# Mutating a minibinder against a glutaredoxin

Our target was a glutaredoxin from Bacillota.

Target sequence: MKKITMFYLEECPFCQKAKKAMDELMTENKAYQSLDIEKIEESENVALAENYDYYAVPSLFIGKEKCFECTIQDDFDSIKANFKRVFDEALK

Starting binder: GGGGVVRRGVPPELNARVNAFKEYSEEMYDYIKSKGLLTEERAAEFEWFIRDLDDKYFKSDDKFDDYRENMEAVFRKILNQ

Predicted starting complex, target first:
């Protein structure tokens, strides 16, 4: 099981959607509840965040590999689908 | 206010492009909003993305171009409905 690193900002509406999407995914598949997901608030962890190659939140990494980075075109459904894809990868 | 934001670690030319794009995005957002073309949720999302440009530390022109093109595509979709 691989560790997921999630970067977020508390006031970001896409991050708020991601929180809801994660709650739904974990309800729909109990296996996701066992995932090791480190949630890092970017503004409180600037030096750490500078070591990762992203420009927008929410973003998901496994190790240093960027698995998802949100854009203005994302909505709840696309965020949930991408989080599910990364969750499935981490379970392998 | 006046002067543009300075983003540490971003090349000055790229920093200026981001500042210019923020001004353009604000004007476009104001226009689209004045036409009643946004839901409250979508307006909040645009306001977030536009404000967050001050803190976007793009590491290359290519990364900024991707971001800019995504936002411009959304503007075009809204204006064509």
């Amino acid at each position: 099981m691989k560790k997921i690193t999630m970067f977020y900002l508390e006031e970001c509406p896409f991050c708020q959607k991601a929180k809801k999407a994660m709650d739904e995914l974990m309800t729909e598949n109990k296996a996701y509840q066992s995932l090791d997901i480190e949630k890092i608030e970017e503004s409180e962890n600037v030096a750490l965040a500078e070591n990762y190659d992203y420009y927008a939140v929410p973003s998901l990494f496994i190790g240093k590999e960027k698995c998802f980075e949100c854009t203005i075109q994302d909505d709840f459904d696309s965020i949930k689908a991408n989080f599910k894809r990364v969750f499935d990868e981490a379970l392998k | 206010g006046g002067g543009g934001v300075v983003r540490r670690g971003v090349p000055p030319e790229l920093n200026a492009r981001v500042n210019a794009f923020k001004e353009y995005s604000e004007e476009m957002y104001d226009y689209i909003k004045s036409k009643g073309l946004l839901t409250e949720e979508r307006a909040a999302e645009f306001e977030w993305f536009i404000r967050d440009l001050d803190d976007k530390y793009f590491k290359s022109d290519d990364k900024f171009d991707d971001y800019r093109e995504n936002m411009e595509a959304v503007f075009r979709k809204i204006l064509n409905q």

Every structure and binding outcome here came from a predictive model, and none was measured.

## 1. F49V

Let's begin in the binder's second helix, with F49V. The original Phe49 rested against the target's Phe14, Thr71 and Ile72.

The F49V mutant gained predicted affinity and became the current lead. Valine kept Phe14 and Ile72 but let go of Thr71, while the binder's Arg42 settled against Ile72. Perhaps the smaller side chain let the helix sit more comfortably.

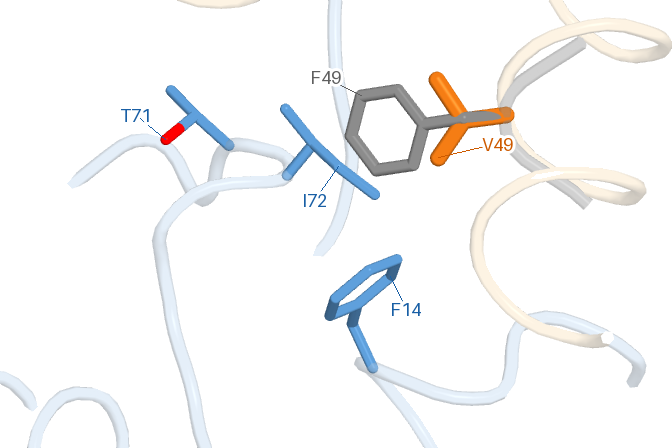
F49V is shown with the old side chain in gray, the new one in orange, and target residues Phe14, Thr71 and Ile72 in blue. Throughout, dashed lines are the polar contacts of just the one model drawn; a bond that most other predictions lack is treated as absent in the text.

## 2. E27R, W48F and Y57P

Next came E27R in the first helix, W48F in the second and Y57P in the following loop. Only Trp48 had steady partners: the target's Leu9, Cys12 and Pro13.

Our model estimated that the trio boosted binding, so all three were carried forward. Phe48 kept those partners and added the target's Glu11, Pro57 grazed target Tyr55, and Arg27 made no lasting contact. The smaller ring may have fitted better, or proline may have steadied the loop, but we could not separate their effects.

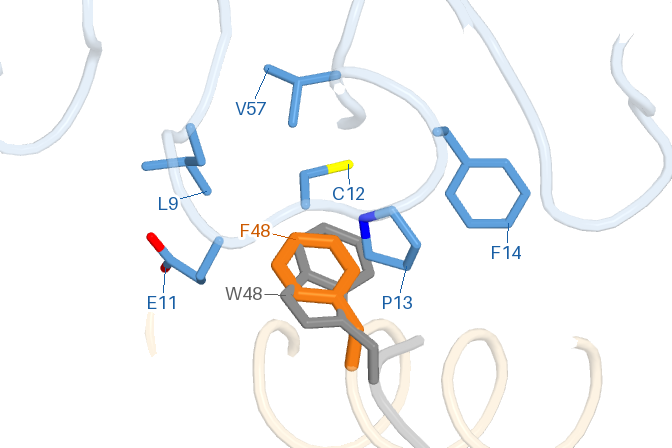
W48F is shown with target residues Leu9, Glu11, Cys12, Pro13, Phe14 and Val57.

## 3. F58L

In that same loop, F58L replaced a phenylalanine lying against the target's Tyr55.

With F58L, the prediction was that the binder might well bind more avidly, and this became the current lead. Leucine still met Tyr55. The binder's Asp66 gained a hydrogen bond to that tyrosine, and its Lys56 shifted its packing from Tyr55 to target Glu42. The benefit may have come from this local rearrangement.

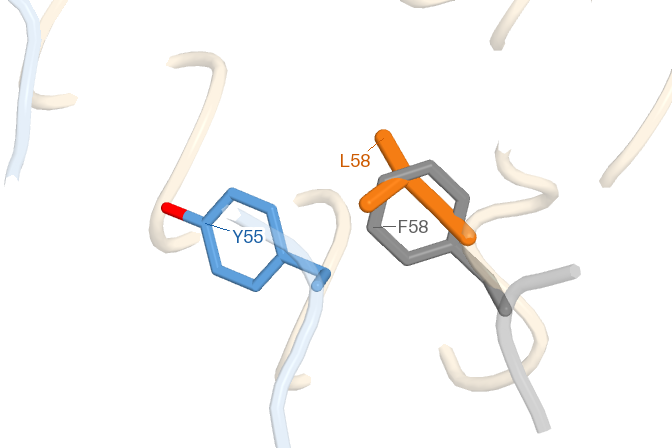
F58L appears beside the target's Tyr55.

## 4. A73E

Over in the third helix, A73E placed a negative charge where alanine had only brushed the target's Gln73.

In the current lead, A73E seemed unfavorable to predicted binding, and it was dropped. Glutamate made equally scant contact with Gln73, so the contacts did not explain the loss.

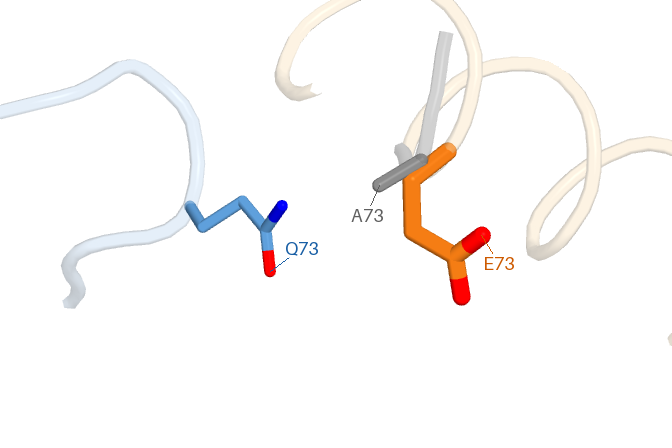
A73E appears beside the target's Gln73.

## 5. F46L, D66R and V74A

This mutant combined F46L in the second helix with D66R and V74A in the third. Phe46 had leaned on the target's Ile72, Asp66 had hydrogen-bonded to its Tyr55, and Val74 had covered its Ile72 and Gln73.

Under these mutations, the modelled interface became weaker, and none was kept. Leu46 and Ala74 still reached Ile72, but alanine lost Gln73. Arg66 lay against Tyr55 without the hydrogen bond, close to the target's own Lys66. Charge repulsion and thinner packing were both plausible culprits.

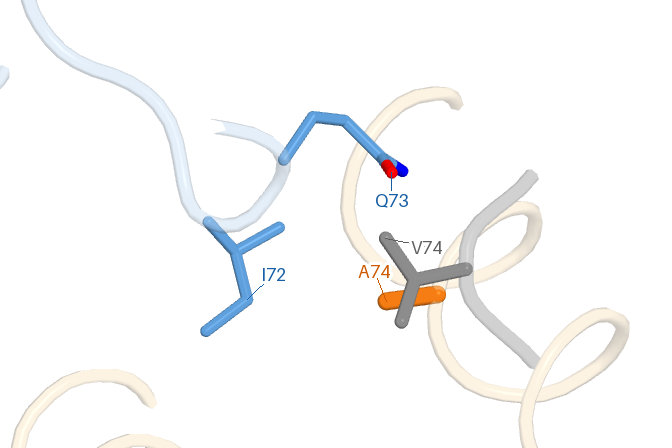
V74A is shown with the target's Ile72 and Gln73.

## 6. D66A

Now consider D66A alone, which removed the carboxylate from the aspartate that touched and hydrogen-bonded to the target's Tyr55.

The D66A mutant lost predicted affinity and was set aside. Alanine hardly reached Tyr55, and the binder's Tyr67 lost its backbone hydrogen bond to that residue too. This suggested that aspartate helped hold the third helix against the tyrosine in this lead.

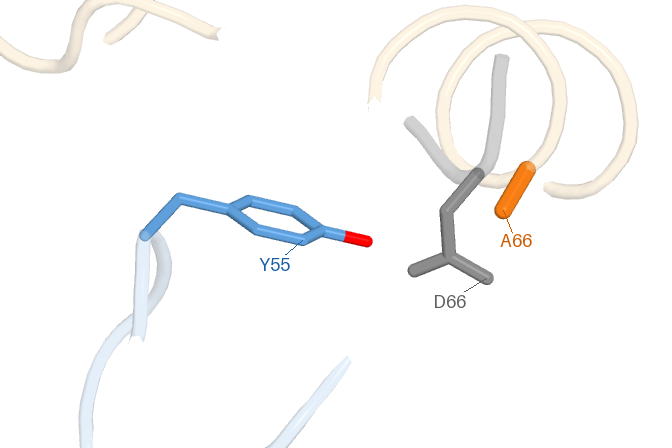
D66A is drawn next to the target's Tyr55.

## 7. E41Q

E41Q, early in the second helix, kept the side chain's shape but removed its charge. Glu41 had lain along the target's Lys17 in a salt bridge.

Our model estimated that E41Q diminished binding, so glutamate stayed. Glutamine only skimmed Lys17, and the backbone hydrogen bond from binder Tyr67 to target Tyr55 also disappeared. Given the similar shapes, the charge was probably what mattered.

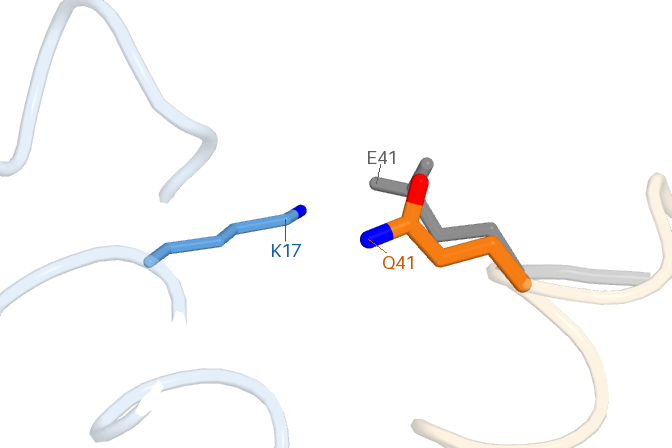
E41Q is drawn next to the target's Lys17.

## 8. F46G

F46G removed the whole side chain from a second-helix position that had rested on the target's Ile72.

With F46G, the binder was predicted to bind far less avidly, and the current lead stood. The model could not place this mutant reliably, leaving no new contacts to read. Glycine offers no hydrophobic cover and tends to destabilize helices, so both interface and fold may have suffered.

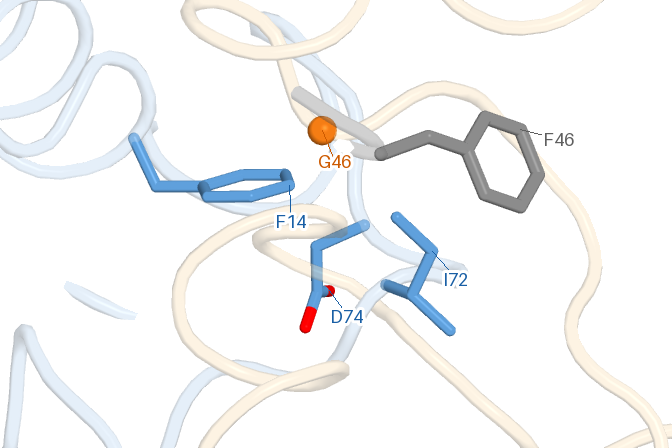
F46G, laid onto the earlier design's pose, is shown with target residues Phe14, Ile72 and Asp74.

## 9. N70P

Back in the third helix, N70P replaced an asparagine that touched the target's Thr71 and hydrogen-bonded to its Gln73.

Placed in the current lead, N70P appeared unfavorable to computed binding and was discarded. Proline touched both residues but made no hydrogen bond, and a salt bridge from binder Arg8 to target Glu50 was lost. Because proline lacks a backbone amide hydrogen, it may also have strained the helix.

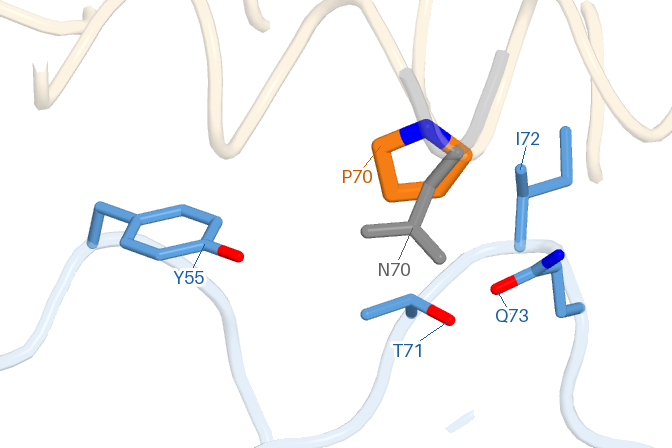
N70P is shown with target residues Tyr55, Thr71, Ile72 and Gln73.

## 10. V74Y

One turn along, V74Y put a large aromatic ring where valine had nestled against the target's Ile72 and Gln73.

Under V74Y, the interface was expected to become weaker, so valine remained. Tyrosine kept Ile72 but lost Gln73, and the binder's Arg42 lost its hold on Ile72 altogether. New backbone hydrogen bonds formed at target Tyr55, apparently without compensating. The ring may have nudged the binder out of position.

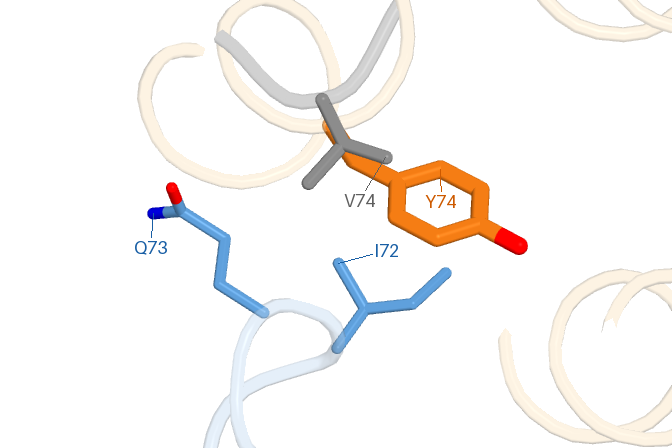
V74Y appears with the target's Ile72 and Gln73.

## 11. E45Y

What about tyrosine in the second helix? E45Y replaced a glutamate that lay across the target's Pro13 and Phe14 and formed a salt bridge with its Lys17.

The E45Y mutant lost a great deal of predicted affinity and was rejected. No trustworthy bound arrangement emerged. Tyrosine could not supply the negative charge, and its ring may have been too bulky for this spot.

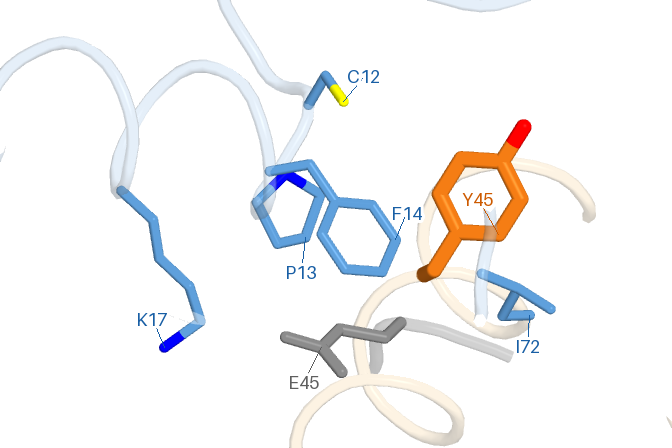
E45Y is shown with target residues Cys12, Pro13, Phe14, Lys17 and Ile72.

## 12. K56N

K56N took us back to the loop. Lys56 had formed a salt bridge with the target's Glu42 and a hydrogen bond to the backbone of its Tyr55.

Our model estimated that K56N left binding about the same, and the current lead kept lysine. Asparagine gave up Glu42 but packed and hydrogen-bonded with Tyr55, so the gains and losses may have roughly cancelled.

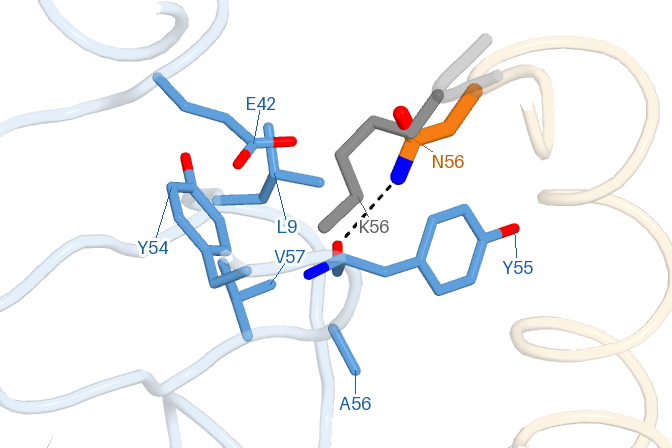
K56N appears among target residues including Glu42, Tyr54 and Tyr55.

## 13. E41Y, K63V and A73L

Here E41Y in the second helix joined K63V and A73L in the third. Glu41 had paired with the target's Lys17. Lys63 had bridged to target Asp53 and touched Tyr55, though near the like-charged Lys66, while Ala73 had grazed target Gln73.

With these mutations, the model suggested, the binder might well bind far less avidly, and none went forward. It found no convincing placement. Removing the salt bridges was a likely cause, consistent with E41Q, but no single mutation could be blamed.

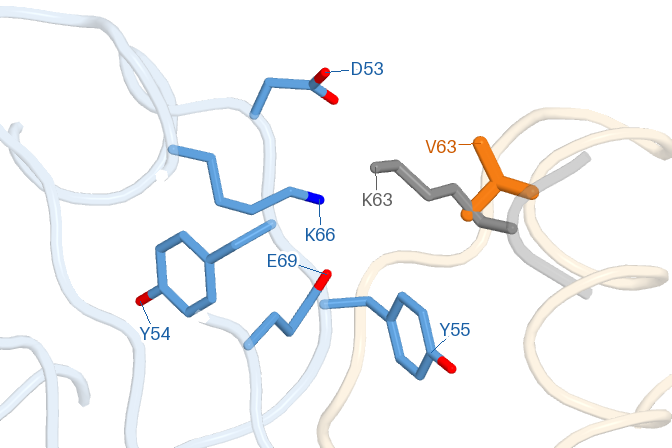
K63V, with the mutant laid onto the earlier design's pose, is shown near target residues including Asp53, Tyr55 and Lys66.

## 14. D52R

D52R reversed a charge late in the second helix, where Asp52 had made only glancing contact with the target's Leu9.

In the current lead, D52R seemed favorable to predicted binding, and this mutant took over. Arginine formed a salt bridge with the target's Glu42 and both packed against and hydrogen-bonded to its Tyr55. The binder's Phe48 also traded target Glu11 for Phe14 and Val57. A long, positive side chain probably suited the neighborhood of Glu42 better than a short, negative one.

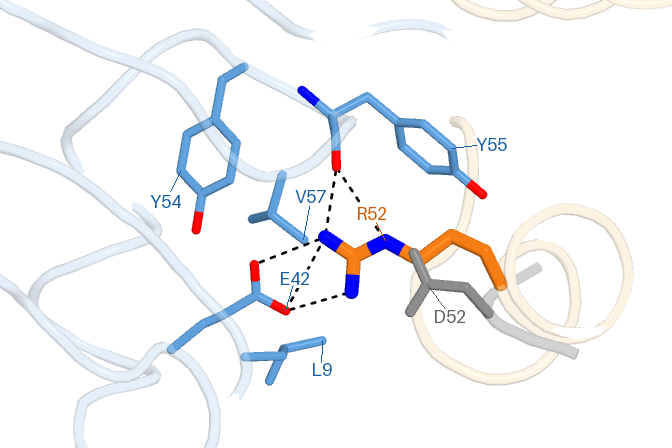
D52R is shown with target residues Leu9, Glu42, Tyr54, Tyr55 and Val57.

## 15. F48Y

F48Y added a hydroxyl to the second-helix ring that now touched the target's Leu9, Cys12, Pro13, Phe14 and Val57.

Under F48Y, the modelled interface became neither clearly stronger nor weaker, so phenylalanine stayed. Tyrosine lost Leu9 and Val57. The binder's Arg52 loosened its hold on target Tyr55, while its Lys56 picked up a hydrogen bond there and a salt bridge to target Glu42, possibly offsetting the losses.

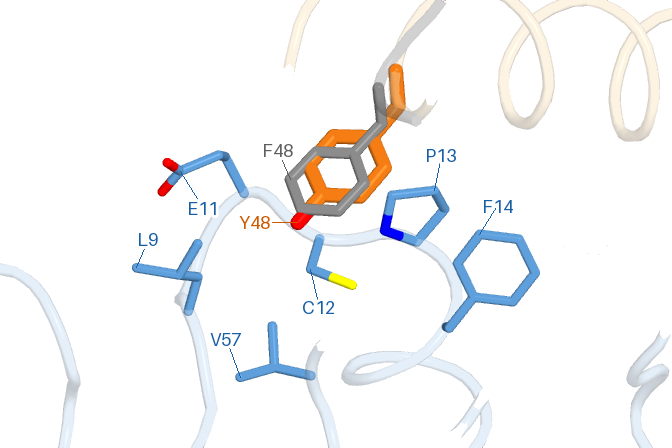
F48Y is shown with target residues Leu9, Glu11, Cys12, Pro13, Phe14 and Val57.

## 16. V49I

Next door, V49I added a carbon to the valine that sat against the target's Phe14 and Ile72.

The V49I mutant roughly kept its predicted affinity and was not adopted. Isoleucine held Ile72 but lost Phe14. This position seemed to accept either branched aliphatic side chain, with or without the Phe14 contact.

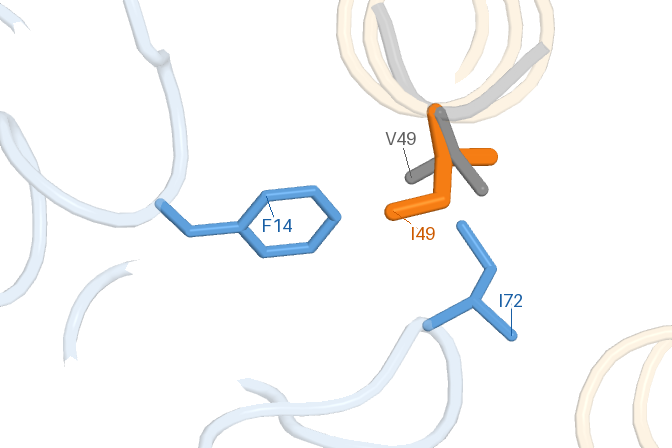
V49I appears with the target's Phe14 and Ile72.

## 17. R42K, R52F and N70S

This mutant carried R42K and R52F in the second helix and N70S in the third. Arg42 had touched the target's Ile72 and hydrogen-bonded to its backbone. Arg52 had engaged target Glu42 and Tyr55, and Asn70 had met target Thr71 and Gln73.

Our model estimated that the combination diminished binding, leaving the current lead unchanged. Lys42 scarcely reached Ile72, Phe52 touched target Leu9 and Tyr55 without a salt bridge, and Ser70 kept only Thr71. Each mutation removed polar interactions, so any of them could have contributed.

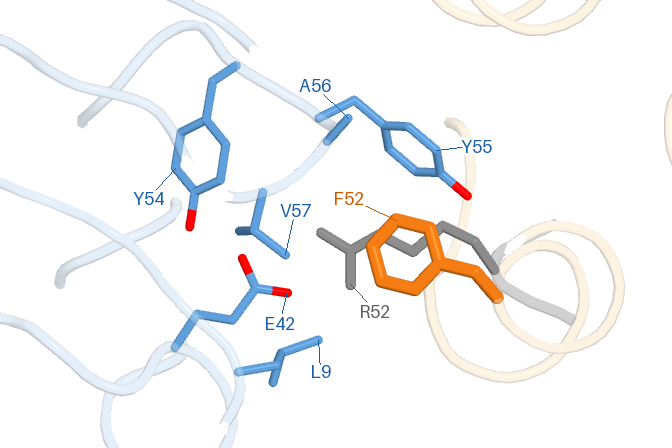
R52F appears among target residues including Leu9, Glu42 and Tyr55.

## What this target wants from a binder

The best design overall came from mutant 14 and carried E27R, W48F, F49V, D52R, Y57P and F58L. Its predicted binding was far better than the starting binder's, and its interface was modelled with confidence.

Final binder: GGGGVVRRGVPPELNARVNAFKEYSERMYDYIKSKGLLTEERAAEFEFVIRRLDDKPLKSDDKFDDYRENMEAVFRKILNQ

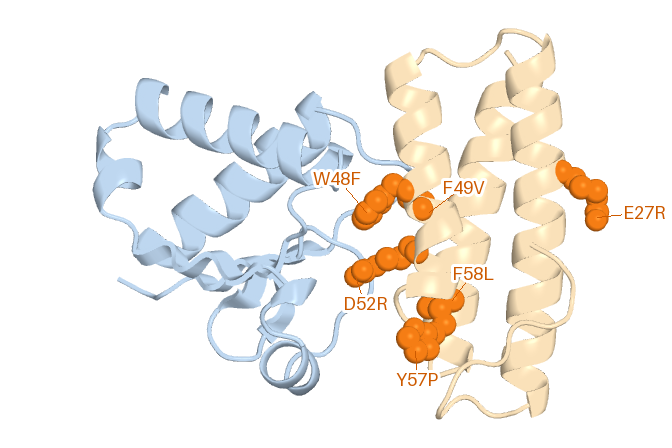
The whole final complex is shown with the target in pale blue, the binder in pale orange, and side chains that differ from the start as orange spheres.

So what should you take away? The predictions favored a hydrophobic center on the binder's second helix: Phe46 against target Ile72, phenylalanine or tyrosine at 48 over target Cys12, Pro13 and Phe14, and a compact valine or isoleucine at 49.

Around that center, they favored complementary charges, with the binder's Glu41 and Glu45 facing target Lys17, and its Arg52 reaching target Glu42 and Tyr55. The binder's Arg42 bonded to the target's Ile72 backbone and its Lys63 paired with target Asp53, although neither was mutated alone.

In the loop and third helix, the predictions preferred Leu58 beside target Tyr55, Asn70 bonded to target Gln73, and a modestly sized Val74 against target Ile72 and Gln73. Binder position 56 accepted lysine or asparagine. Aspartate beat alanine at 66, though it was no longer a steady contact in the final complex.

As for what to avoid, the predictions argued against glutamate at binder position 73, proline at 70 and tyrosine at 74. Among single mutations, the largest predicted losses came from stripping Phe46 to glycine and replacing Glu45 with tyrosine.